The target was a protein from a Dehalococcoidia bacterium annotated as an antibiotic biosynthesis monooxygenase, possibly a single domain of it. Its site combined helical surfaces with neighboring strands and loops, and the binder was a nanobody. All structures and outcomes here were computed, so every statement about binding is a prediction drawn from a modeled interface.

Target sequence: MIVLIANLKVTEGKGNDVIEAFKEVVPKIRQDPGTVAYNILQAADDPDKITVYEKYENLEALQYHGQTEHFREFGRSTRDLFAGRAEITRYEEVV

Starting nanobody: QVQLQESGGGLVQAGDSLRLSCTTSGSTERIDLTGWFRQAPGEEREFGASINRRGSTFYADSVKGRFTISRDNAKNTVYLQMNSLKAEDTAVYYCAAFTLRRYVLFGFDYYWGQGTQVTVSS

Numbering runs sequentially along each chain, not by an antibody scheme. Every replacement was made in the binder, and each step was compared with the parent sequence, the best design up to that point.

Step 1, F106H in CDR3, was expected to hurt binding. The phenylalanine had rested against target F82, and with histidine the complex could not be modeled confidently. A smaller, more polar ring probably suited that hydrophobic neighbor less well.

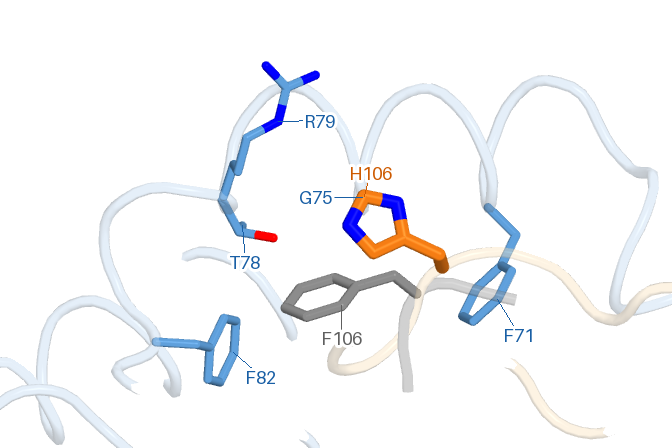
F106H near target F71, G75 and F82, with the old side chain gray, the new one orange and target residues blue. Dashes in these pictures mark polar contacts in a single prediction; the text follows the consensus of the predictions, so the two can differ.

In step 2, L33E in CDR1 was also expected to hurt. The leucine had lain against target Q63, and the variant had no reliable placement. Glutamate may have brought a charge into a spot too sheltered to accommodate it.

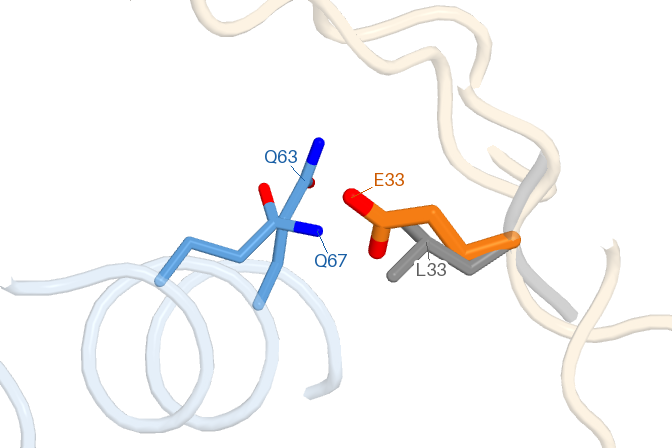
L33E laid onto the parent's pose, beside target Q63 and Q67.

Step 3 combined S50D+N52D+L105V and was expected to hurt badly. In CDR2, S50 had hydrogen-bonded to target Q63 and Q67, and N52 to target E60 and Q63. CDR3's L105 had only grazed target A86 and I88. No dependable pose emerged. Two new carboxylates near target E60 could have been repelled, although the replacements were not tested separately.

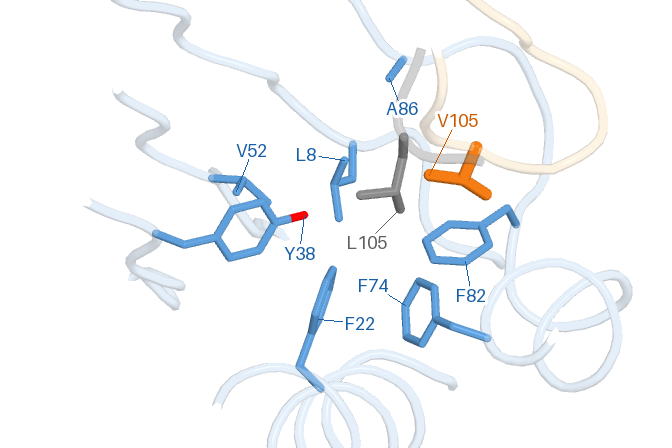
L105V among target L8, F22, V52 and A86.

Y103T, in step 4, was expected to hurt substantially. This CDR3 tyrosine had packed against target I88, and without it the binding mode became uncertain. Threonine presumably lacked the reach and broad surface of the ring.

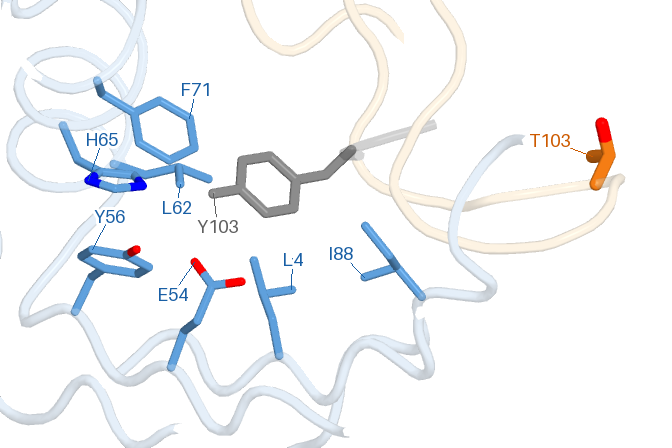
Y103T laid onto the parent's pose, near target L4, L62 and I88.

Step 5 tried Y110T, which was expected to hurt a great deal. The CDR3 tyrosine had hydrogen-bonded to target Q67, and the variant could not be placed with confidence. Threonine kept a hydroxyl, but probably held it too close to the backbone to make that bond.

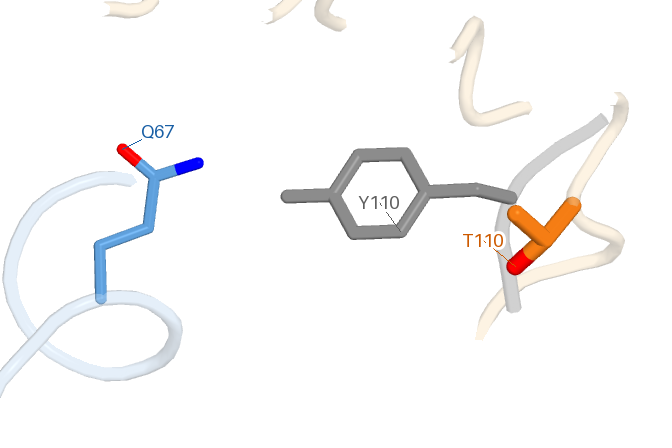
Y110T laid onto the parent's pose, beside target Q67.

In step 6, V104T+L105F in CDR3 was expected to help, and the variant became the parent sequence. Where L105 had skimmed the surface, F105 nestled among target A6, L8, F22, V52, E54 and F71. T104 gave up valine's packing on target I88 and made only light contact. The pose shifted, bringing binder L33 and F98 against target L59 and binder E44 into a salt bridge with target R72, while binder N52 lost its hydrogen bond to target Q63. A large ring filling a mostly hydrophobic pocket was the likeliest explanation, though neither replacement was isolated.

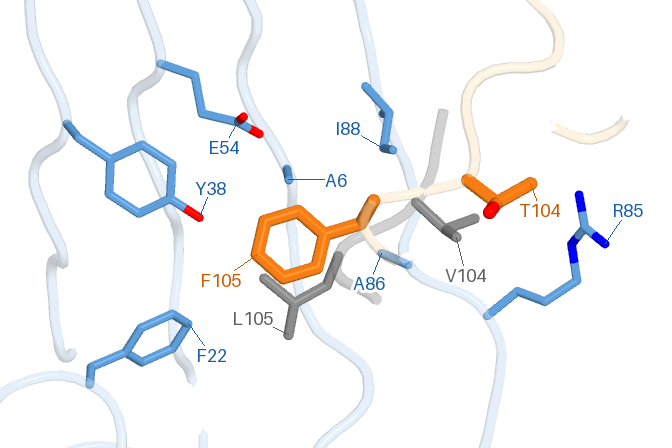
V104T+L105F with target A6, F22, E54 and I88.

Step 7, N52T+F58L+F98G, was expected to help greatly and was carried forward. In CDR2, T52 kept asparagine's hydrogen bond to target E60 and added packing on target L59, as suits a side chain with both a hydroxyl and a methyl. Binder L58 lay along target Q63, Y64 and Q67, whereas phenylalanine had by then packed against Y64 alone. In CDR3, G98 gave up contact with target L59, which binder L100 and F108 now reached, perhaps because the ring's removal made room. The gain belonged to the set, and came despite the loss of binder E44's salt bridge and a hydrogen bond from binder Y103 to target E54.

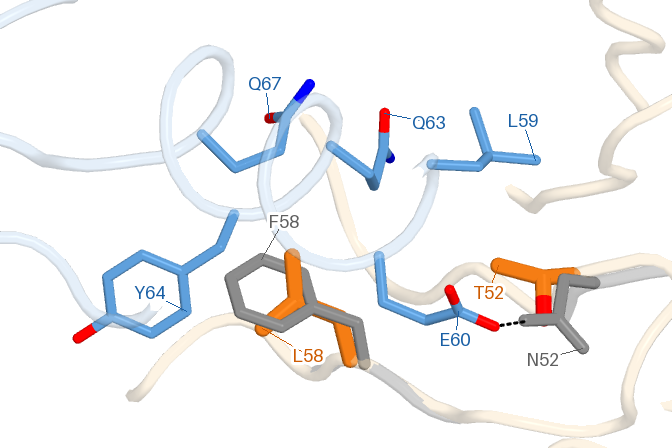
N52T+F58L, with the old binder laid onto the new pose, beside target L59, E60, Q63, Y64 and Q67.

S50Q+F106D+D109Y, in step 8, was expected to hurt severely. Binder S50 had hydrogen-bonded to target Q63, binder F106 had covered target F71, F74 and G75, and binder D109 had formed a salt bridge with target R85. The model found no trustworthy arrangement for the variant. Aspartate facing aromatic rings was a plausible liability, but the other changes could have contributed.

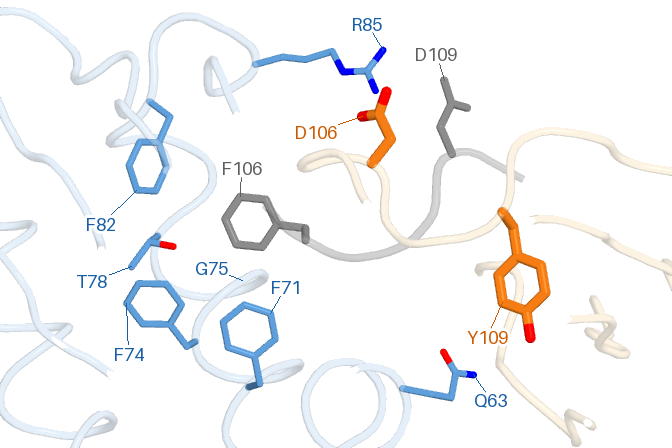
F106D+D109Y laid onto the parent's pose, near target F71, F74, G75 and R85.

Step 9 made the single CDR2 replacement S56G, which was expected to help considerably and gave the new parent sequence. Serine had packed against target E60, and glycine hardly met it. Nearby, however, binder R54 settled against target N58 and E60, while binder L100 left target L59. Glycine's flexibility or lack of bulk may have let the loop seat the arginine better.

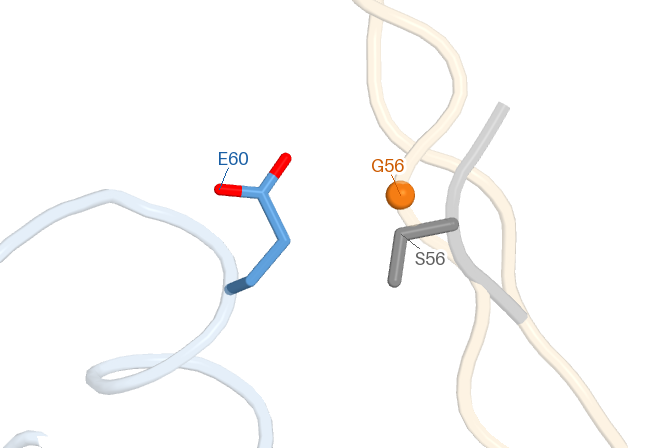
S56G beside target E60.

In step 10, T52S+L100H+F108L was expected to hurt markedly. Binder S52 kept the hydrogen bond to target E60 but lost threonine's packing there and on target L59. Binder H100 only brushed target R90, where leucine had packed, while binder L108 still met target L59. Binder R54 lost both its packing and its salt bridge with target E60. Looser contact along CDR2 may have outweighed gains elsewhere, including the return of binder E44's salt bridge.

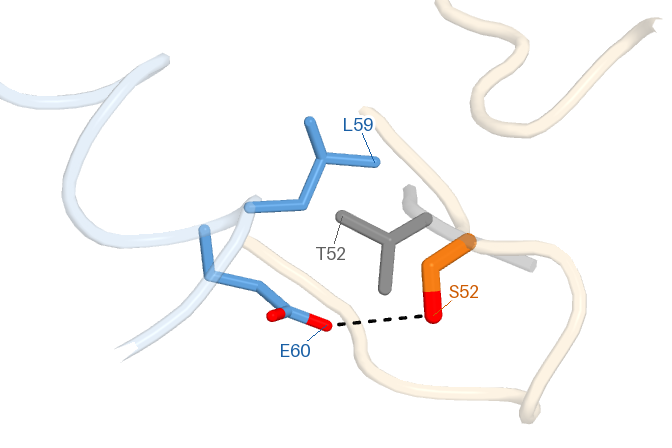
T52S beside target L59 and E60.

Step 11, G56R+F106W+F108V, was expected to hurt heavily. Binder R56 packed against target E60, and binder W106 kept the phenylalanine's contacts while reaching target F82. Binder V108, though, met target Q63 instead of L59, binder T52 lost its hold on target L59 and its hydrogen bond to E60, and binder R54 left target N58. New salt bridges from framework E44 to target R72 and R76 evidently did not compensate. Which replacement caused the decline remained unclear.

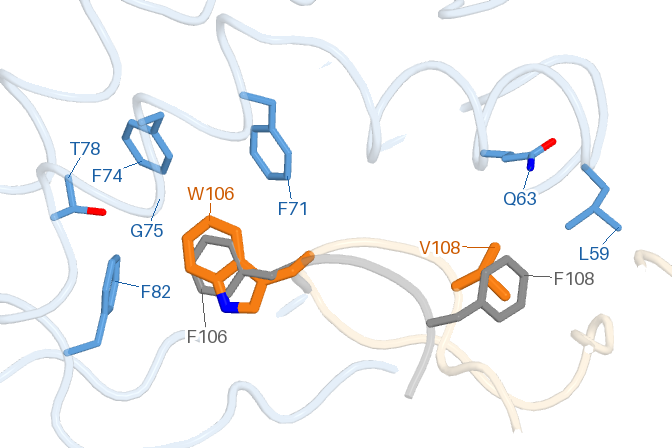
F106W+F108V with target L59, Q63, F71, F74 and F82.

For step 12, R54Y+L100E+T104V was expected to hurt sharply. It removed binder R54's salt bridge with target E60, replaced the leucine that lay against target R90, and restored valine at a lightly contacting position. No convincing pose resulted. The lost charge pair was one possible cause, and offering glutamate to target R90 did not rescue the combination.

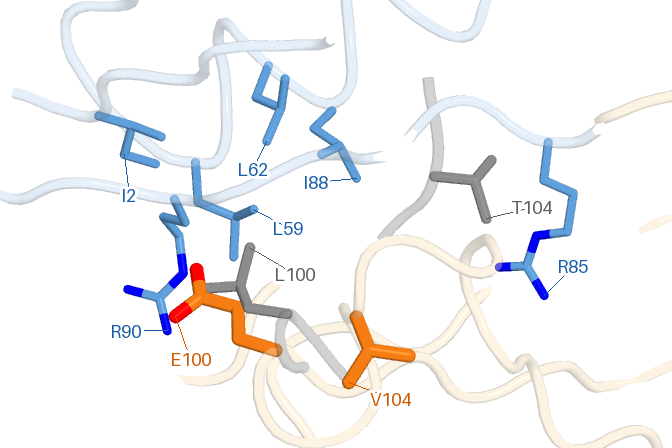
L100E+T104V laid onto the parent's pose, near target R85, I88 and R90.

Step 13 paired F106H+D109A and was expected to hurt a great deal. Binder H106 merely grazed target F71 and G75, losing the phenylalanine's close fit against them and F74. Binder A109 made no steady contact, but aspartate had by then scarcely reached target R85. Together with step 1, this suggested that histidine was a poor match for the aromatic patch.

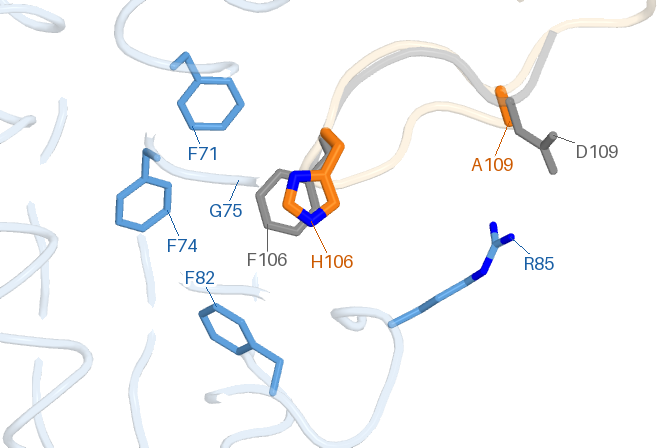
F106H+D109A near target F71, F74, G75 and R85.

Y103T+F106N+Y110W, in step 14, was expected to hurt badly. Binder Y103 had been resting on target L4 and L62 and binder F106 on the aromatic patch, while binder Y110 only lightly met target Q63 and Q67. The variant's placement was unreliable. Exchanging two well-packed rings for small polar groups probably cost more than tryptophan could return.

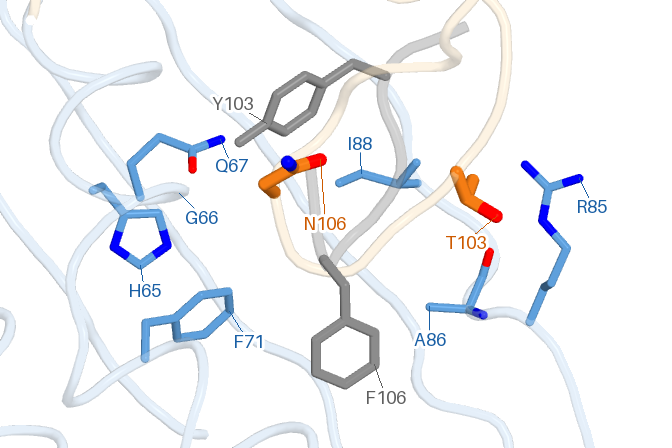
Y103T+F106N laid onto the parent's pose, near target H65, F71 and I88.

In step 15, G56S+F105L+D109E was expected to hurt substantially. Binder L105 still met target L8 and F22 and reached F82, but lost A6, V52 and F71. Binder S56 hydrogen-bonded to target E60, yet binder R54 lost its packing and salt bridge there. Binder E109 formed a salt bridge with target R85. The new polar contacts apparently could not offset a less well-filled pocket and a disengaged arginine, consistent with steps 6 and 9.

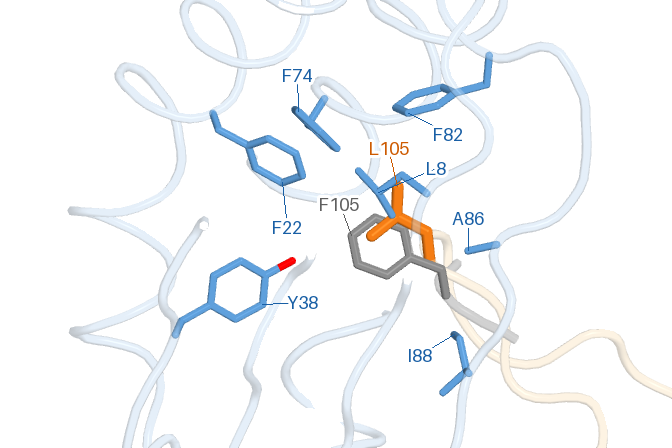
F105L among target L8, F22, F74 and F82.

Step 16, F108G, was expected to hurt severely. This CDR3 ring had packed against target L59, and without it no pose was dependable. Glycine removed that hydrophobic contact and may also have loosened the loop.

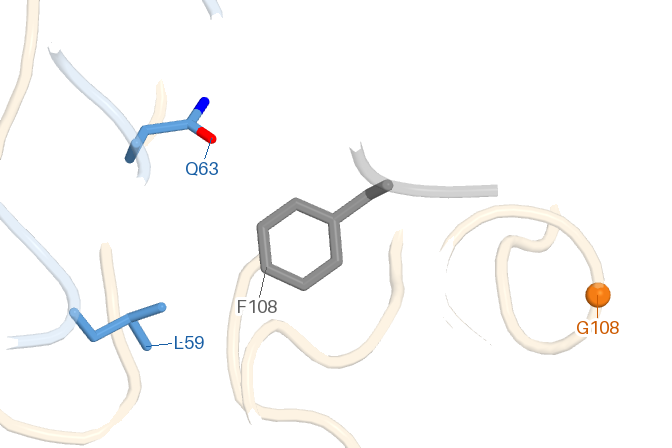
F108G laid onto the parent's pose, beside target L59 and Q63.

The best design overall came from step 9 and carried N52T+S56G+F58L+F98G+V104T+L105F. It was predicted to bind far better than the starting nanobody, with a confidently modeled interface.

Final nanobody: QVQLQESGGGLVQAGDSLRLSCTTSGSTERIDLTGWFRQAPGEEREFGASITRRGGTLYADSVKGRFTISRDNAKNTVYLQMNSLKAEDTAVYYCAAGTLRRYTFFGFDYYWGQGTQVTVSS

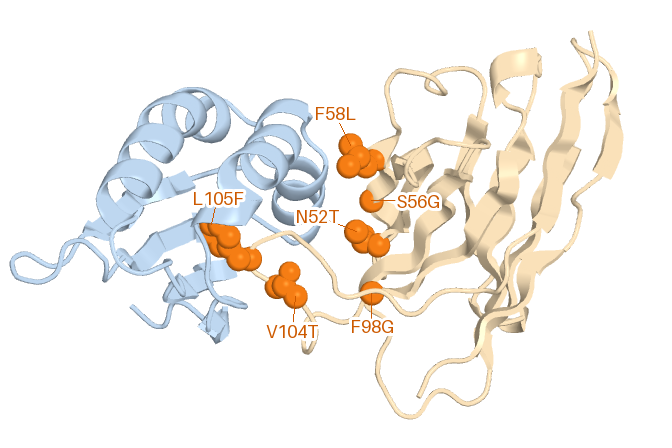
The whole final complex, with the target pale blue, the binder pale orange and side chains that differ from the start as orange spheres.

The predictions favored large nonpolar or aromatic side chains in CDR3. Binder F105 filled the pocket of target A6, L8, F22, V52 and F71, and binder F106 covered target F71, F74 and G75. Binder Y103 lay on target L4 and L62, F108 on target L59, and L100 against target R90. Single replacements supported the rings at 103, 106 and 108, and at 110 in the starting pose, while the case for F105 rested on combined changes.

Along the target stretch from N58 to Q67, the predictions favored compact side chains and a well-seated positive charge. Binder S50 hydrogen-bonded to target Q63, binder T52 and R54 engaged target E60, and glycine at 56 appeared to make room for that arrangement. Binder L33, F47 and L58 supplied nonpolar packing against target Q63, Y64 and Q67.

The changes to avoid were small or polar substitutes for the CDR3 rings, glutamate at binder 33 and, less certainly, acids at binder 50 and 52. Extra salt bridges to target R72, R76 or R85 did not rescue predicted binding when the central contacts weakened.